# A nanobody against a group II intron maturase domain, swap by swap

A phenylalanine jutted from a helix of the target, a bacterial group II intron maturase-specific domain-containing protein, close to a positively charged lysine and arginine.

The target sequence: MSNKATKSICDTMRQWKLHRRTDKSLDELAQRINPVVRGWINYYGHFHKSALYRTFQHLNNILARWASRKYKRLRGHKRRAFLWLQCIAHRQRRLFAHWQLSQAKAGQ

The starting nanobody: DVQLVESGGGLVQPGGSLRLSCAASGRTISTYTMGWFRQAPGKAREFVVAIDGDGITLDAVSLEGRFTISRDNAKNTVYLQINSLRPEDTAVYYCASSTLSWLFLGDDDELYDYWGQGTLVTVSS

A model of the two together, with the target as the first chain:
Amino acid sequence: MSNKATKSICDTMRQWKLHRRTDKSLDELAQRINPVVRGWINYYGHFHKSALYRTFQHLNNILARWASRKYKRLRGHKRRAFLWLQCIAHRQRRLFAHWQLSQAKAGQ
Amino acid sequence: DVQLVESGGGLVQPGGSLRLSCAASGRTISTYTMGWFRQAPGKAREFVVAIDGDGITLDAVSLEGRFTISRDNAKNTVYLQINSLRPEDTAVYYCASSTLSWLFLGDDDELYDYWGQGTLVTVSS
Repeated sequence: MSNKATKSICDTMRQWKLHRRTDKSLDELAQRINPVVRGWINYYGHFHKSALYRTFQHLNNILARWASRKYKRLRGHKRRAFLWLQCIAHRQRRLFAHWQLSQAKAGQ
Repeated sequence: DVQLVESGGGLVQPGGSLRLSCAASGRTISTYTMGWFRQAPGKAREFVVAIDGDGITLDAVSLEGRFTISRDNAKNTVYLQINSLRPEDTAVYYCASSTLSWLFLGDDDELYDYWGQGTLVTVSS
């Protein structure tokens, strides 16, 4: 995956400004971005998986920032926000398209 | 609590190879993300490589694939294989663990929970 493609993905995620959408539920954020994220997985996922994983780590950072702004118990607690998201990803692996990247290792 | 003990450090020649071990006790680490970091004198600690409970690995791109992590769950141990050693690889190498998968954790040392005391690798000129 080229540096230009990585920049384009990151710029698109930045333009979403998800961290400001604390009026939305996590489900609503997923519905908004999943079509685009699925497109990235389909286009890049066969031959560029590790580079795509790095961009999806960034997307999870954005979601953790959103969670920290929305929920007082998570504010200022980076680790708690990530643990909260990981707990949801474990229960609802299909909620966000990028959370399904580790499904092949879950004893399918 | 998880206790981590690194071993296998020492003095090596440039171009040589070395295998470091990180033995864990207190808890089974099979589902943990395990990582290796290093810190040269006077420099910030830097990420080297990690492996999560699903076997997905991430390495620092700048290290050119010379560092390979592996896991032996039966021995509750992770290893770092270092090949083509260079003088700039001289550092204290640390083992670290987290319950976060690398998809959430990455190379962010702030999110690793338990750390070993380190093992020194010196590459002679």

That phenylalanine was F82. The binder's CDR3 loop covered it and reached the target's K78, R79 and Q86, while CDR2 lay against target Y53 and R54. Every structure and binding effect here was computed, not measured. Each variant was made from, and compared with, the best design so far, called the reference.

## S101P/F104L

In CDR3, S101 had hydrogen-bonded to target Q86 through backbone and side chain, and F104 had nestled among target N60, F82, L85, Q86, A89 and W99. After S101P/F104L, the predicted affinity was far lower. No reliable binding mode emerged. Proline lacks both a backbone NH and a hydroxyl, and leucine is smaller than phenylalanine, so either swap could have been responsible.

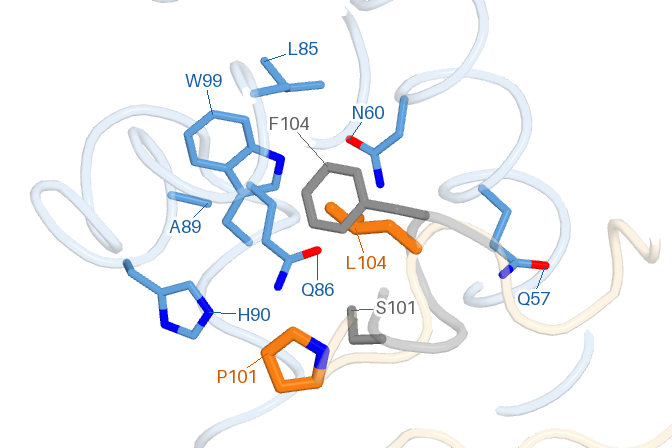
S101P/F104L near target Q86 and W99, with old side chains gray, new ones orange and target residues blue. These views use one predicted model apiece and draw its polar contacts as dashes; the text follows the consensus of the predictions, so the two can differ.

## I56H/T99A/S101T/L103M

I56 in CDR2 had rested on target Y53. In CDR3, T99 had hydrogen-bonded to target R79 and Q86, S101 had bonded to Q86, and L103 had touched target F56. As far as predicted binding went, these swaps were beneficial, and the variant became the reference.

H56 now met target K105 and A106, and M103 added target Y53, L101 and S102. The bonds to Q86 survived, although R79 lost its hydrogen bond to binder position 99 and its salt bridge to binder D113. Methionine's longer reach may have helped, but no swap was tested alone.

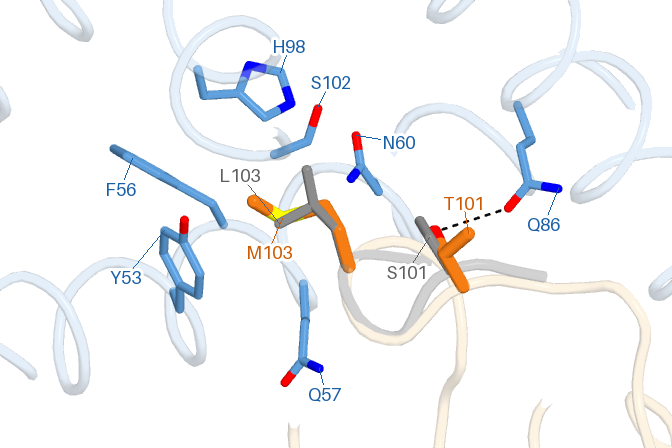
L103M and S101T with target Y53, F56, N60 and Q86.

## H56I/W102E

H56 had contacted target K105 and A106, while W102 in CDR3 had leaned on target Y53, its backbone bonded to Q57. When H56I/W102E was tried, binding dropped sharply, per the model. The binder could not be placed reliably. Since the starting design had tolerated I56, suspicion fell on trading a large aromatic ring for a charge.

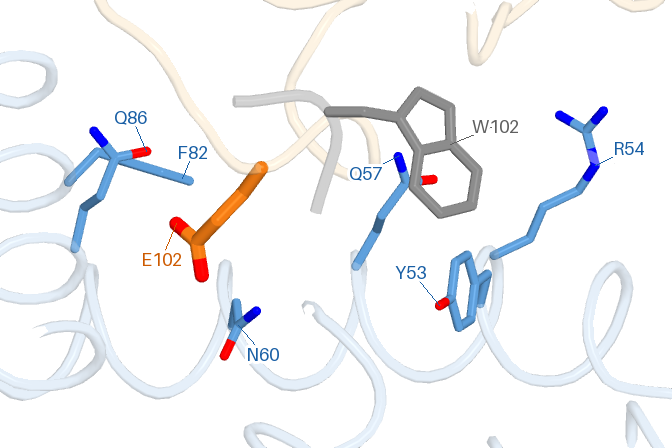
W102E laid onto the earlier pose, near target Y53 and Q57.

## L111S

L111 in CDR3 had lain against target K78, R79 and F82. L111S was expected to weaken binding greatly. Serine only grazed R79, and binder E110 lost its backbone bond to that arginine, although the D113 salt bridge returned. A small polar group probably could not cover the phenyl ring and the neighbouring hydrocarbon stems.

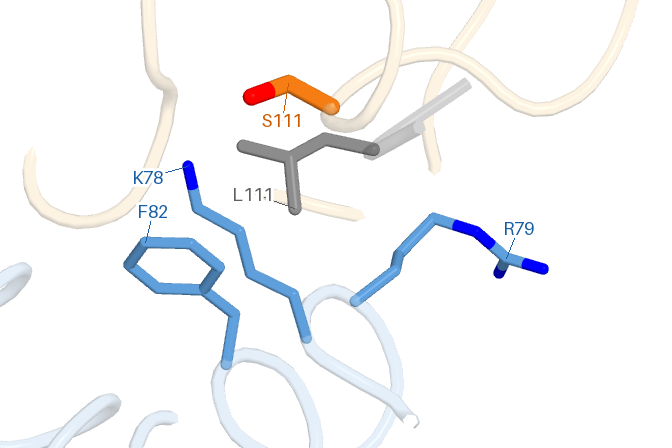
L111S beside target K78, R79 and F82.

## D108E

D108 in CDR3 had sat against target K78, forming a salt bridge. In this model, D108E appeared to leave the binder about as good at binding as before, and the reference kept its aspartate. Glutamate preserved both interactions, while binder W102 traded target Y53 for A89 and R93. The flexible lysine presumably accommodated the longer acid.

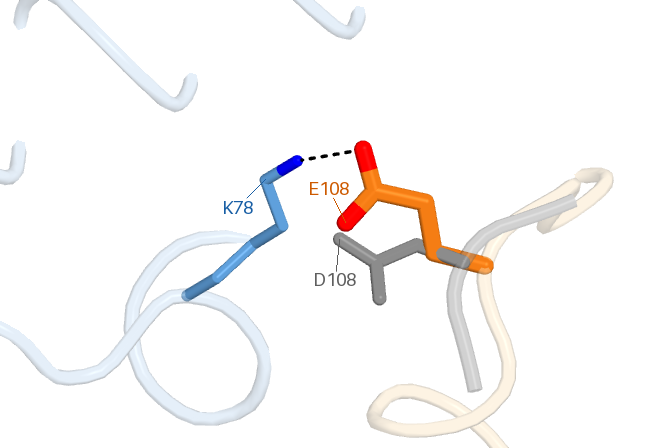
D108E beside target K78.

## Y112K

Y112 in CDR3 had only brushed target R79. After Y112K, the computed affinity was much lower. No dependable complex was found, and so faint a contact hardly explained the loss. Lysine may have been repelled by target K78 and R79, or tyrosine may have supported the loop's shape.

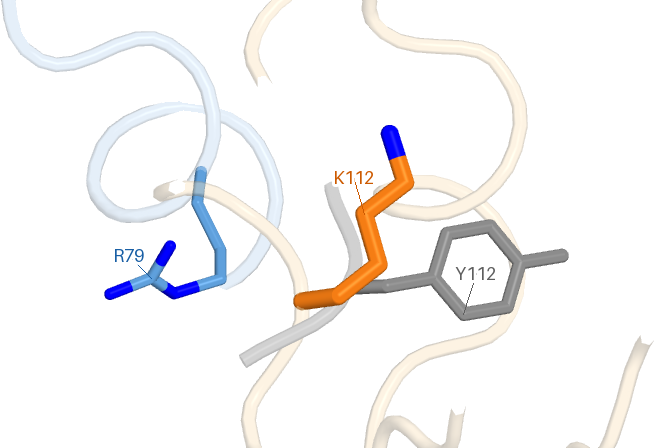
Y112K laid onto the earlier pose, beside target R79.

## L100G/W102Y/D108S/Y112V

Within CDR3, L100 had covered target F82, L83 and Q86; W102 had met target Y53 and Q57; D108 had paired with target K78; and Y112 had skimmed R79. For modelled binding, the combination was severely detrimental. The binder's placement became uncertain. Lost hydrophobic bulk, a missing charge and a floppier backbone were all plausible causes.

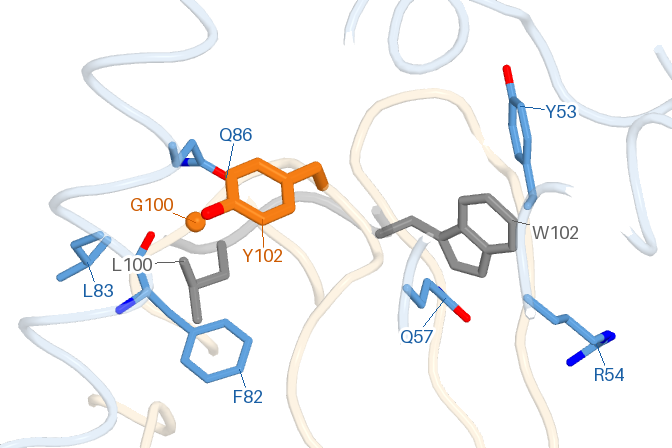
W102Y and L100G laid onto the earlier pose, near target Y53, F82 and L83.

## L111W

This swap enlarged the binder leucine that lay on target K78, R79 and F82. With L111W tried, binding fell steeply, per the model. Tryptophan reached those same residues and CDR2 gained contacts, so the contacts alone left the result unexplained. As with serine, however, binder E110 lost its backbone bond to target R79, suggesting that leucine's particular size seated the loop.

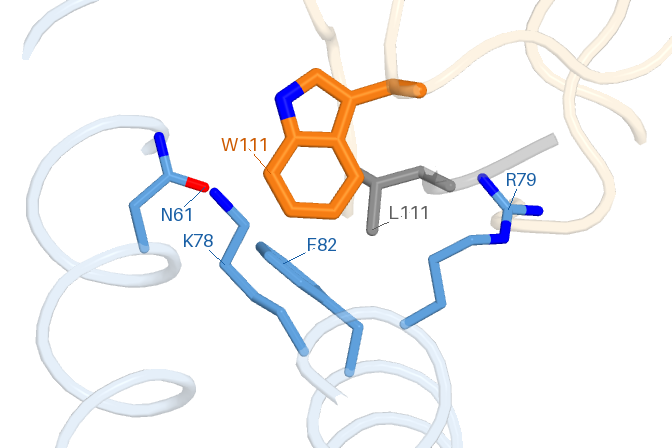
L111W among target N61, K78, R79 and F82.

## L100S/L111R

Both CDR3 leucines had touched target F82, with L100 also on L83 and Q86, and L111 on K78 and R79. L100S/L111R was expected to weaken binding drastically. No trustworthy pose remained. The pair likely stripped nonpolar cover from F82 while bringing positive charge to an already positive patch.

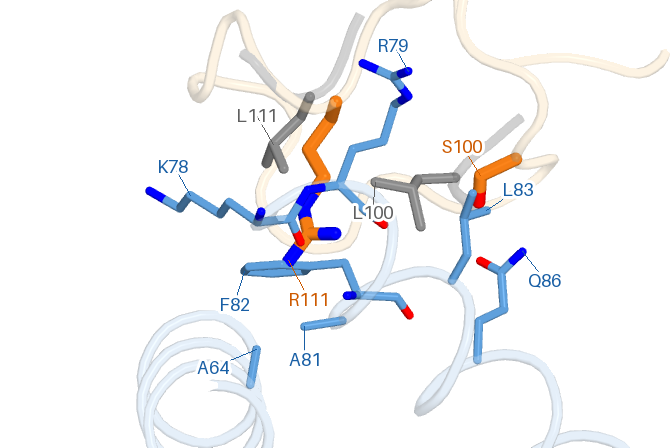
L100S/L111R laid onto the earlier pose, around target K78, R79, F82 and L83.

## F104Q/D108W

Binder F104 had occupied the patch around target L85, A89 and W99, and D108 had formed its salt bridge with target K78. In this model, F104Q/D108W appeared to leave the binder far worse at binding. Its position could not be established. A polar amide on a greasy surface, the loss of the acid, or both might have been to blame.

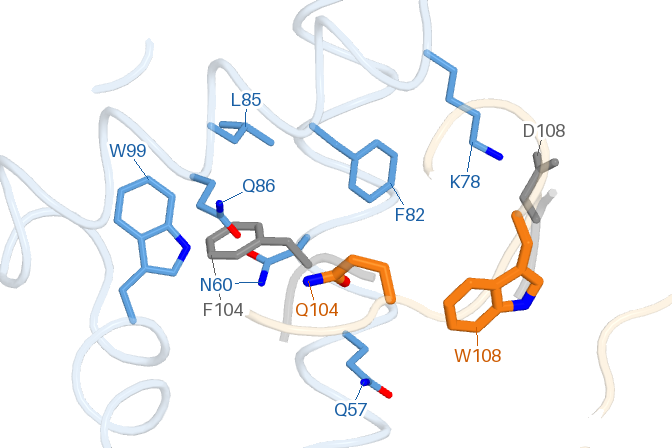
F104Q/D108W laid onto the earlier pose, with target K78, L85 and W99.

## L105R/L111I

In CDR3, L105 had scarcely reached target Q57, whereas L111 had pressed against target K78, R79 and F82. After L105R/L111I, the predicted affinity was far lower. The geometry was too uncertain to assign contacts. Arginine may have disliked this basic target, and isoleucine, branched nearer the backbone, may have fitted poorly.

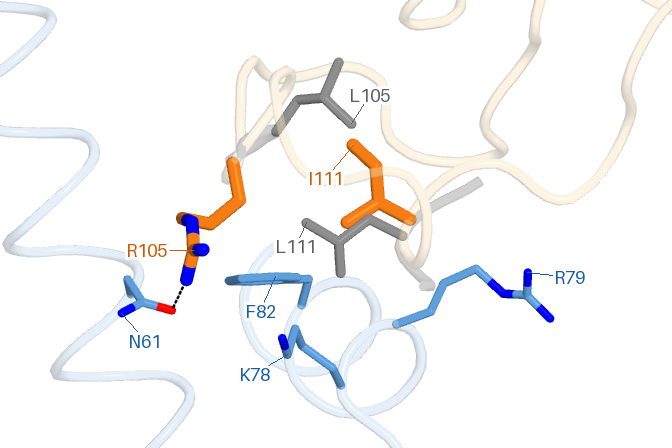
L105R/L111I with target N61, K78, R79 and F82.

## L58T/F104V

L58 in CDR2 had lightly touched target R54 and Q57, and F104 in CDR3 had lain among target N60, L85, Q86, A89 and W99. As far as predicted binding went, L58T/F104V was strongly beneficial, and this variant became the reference.

The pose shifted. T58 stayed peripheral, V104 made a backbone hydrogen bond to target Q57, and binder D52 gained hydrogen bonds to target Y53 and Q57, while binder W102 left Y53. Removing the ring perhaps let the loops settle differently. Yet leucine and glutamine at 104 had fared badly alongside other swaps, so valine could not be credited alone.

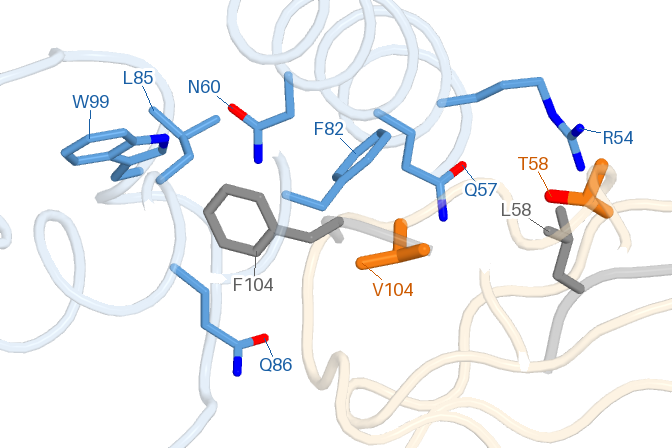
L58T/F104V with target R54, Q57, F82 and W99.

## T33V

T33 in CDR1 had made no lasting contact with the target. When T33V was tried, binding rose, per the model, and the swap joined the reference. Valine had no steady contact either. Instead, binder Y32 engaged target G107 and the backbone of Q108, and binder D54 reached target A104, while some contacts lapsed, including the bond from D52 to target Q57. Replacing a hydroxyl with a methyl probably acted indirectly, by adjusting the loops.

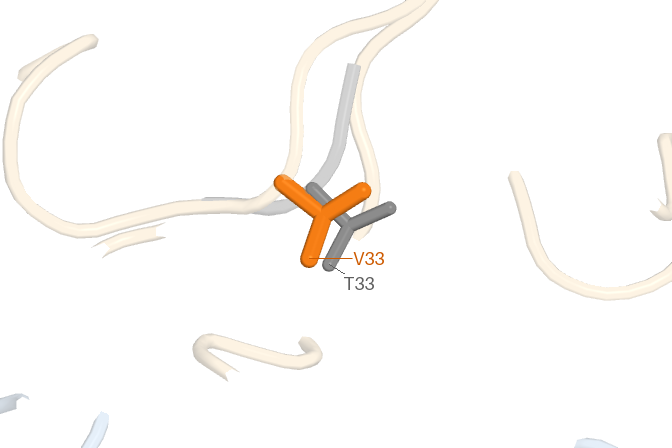
T33V, with no target residue close enough to be drawn.

## T101S

Binder T101 had lain against target Q86 and hydrogen-bonded both to it and to the backbone of target K105. The return to serine was expected to weaken binding. S101 kept only its backbone bond to Q86, and binder Y32 let go of the target's tail. Threonine's methyl likely supplied packing and helped aim the hydroxyl.

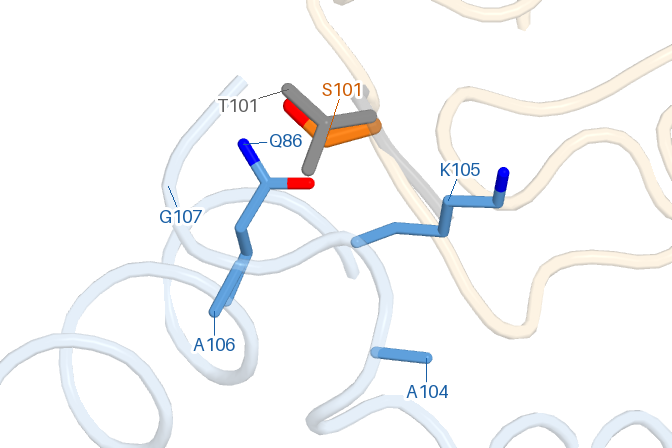
T101S with target Q86, K105 and G107.

## D54H/D113N

D54 in CDR2 had hydrogen-bonded to target Y53 and S102 and to the backbone of Q103 and A104; D113 in CDR3 had just grazed target R79. In this model, D54H/D113N appeared to leave the binder worse at binding. H54 bonded to the target backbone at Q103 and A106 but lost Y53 and S102. N113 settled against R79, and binder Y32 again released the tail. The compact acid probably suited that cluster of hydrogen-bond donors better, though the swaps were not separated.

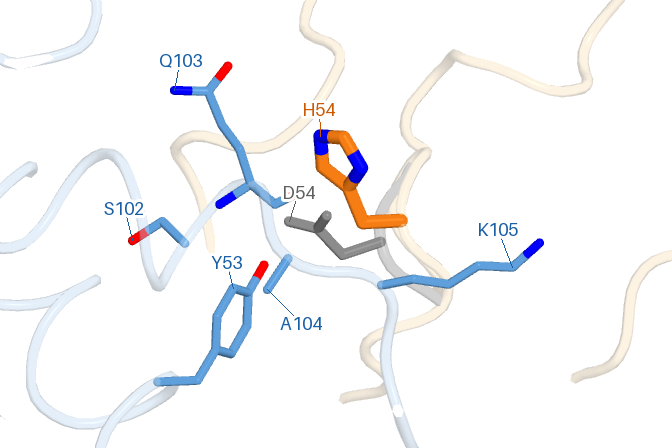
D54H with target Y53, S102, Q103 and A104.

## A99Q/L100A

In CDR3, A99 had made a backbone bond to target Q86, and L100 had covered target F82, L83 and Q86. After A99Q/L100A, the modelled affinity was much lower. Q99 retained the bond and reached L83, but A100 lost F82 and only skimmed the others. Losing leucine's bulk seemed the likelier cause, consistent with the glycine and serine variants, although none changed position 100 alone.

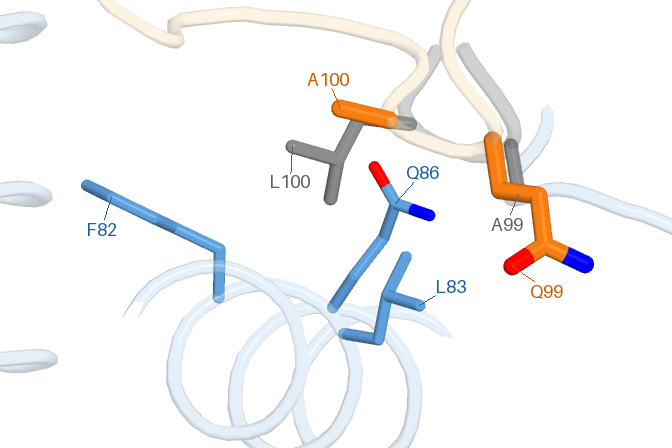
A99Q/L100A with target F82, L83 and Q86.

## T33V/I56H/L58T/T99A/S101T/L103M/F104V

The best design overall carried these swaps and was predicted to bind far better than the start, with a confidently modelled interface.

Its sequence: DVQLVESGGGLVQPGGSLRLSCAASGRTISTYVMGWFRQAPGKAREFVVAIDGDGHTTDAVSLEGRFTISRDNAKNTVYLQINSLRPEDTAVYYCASSALTWMVLGDDDELYDYWGQGTLVTVSS

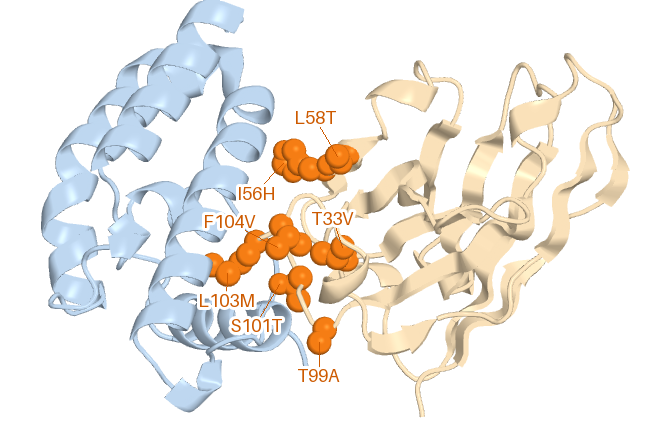
The final complex, with the target pale blue, the binder pale orange and side chains that differ from the start as orange spheres.

So what did this target want? The predictions favored leucines at binder positions 100 and 111, around target F82. The evidence was cleanest at 111, where serine and tryptophan each did badly. They also favored threonine at 101, bonding to target Q86, and accepted either acid at 108, opposite target K78.

The target patch of L85, A89 and W99 remained under hydrophobic cover, supplied in the end by binder W102 and M103, while the smaller V104 lay on target F82. The favored design met target Y53 with aspartates at 52 and 54 and histidine at 56. It held the target's tail through D54, T101 and Y32, apparently helped by valine at 33.

The predictions argued against shrinking those leucines or adding positive charge near target K78 and R79. More tentatively, because these swaps came with others, they also disfavored proline at binder position 101, histidine at 54 and an acid in place of W102.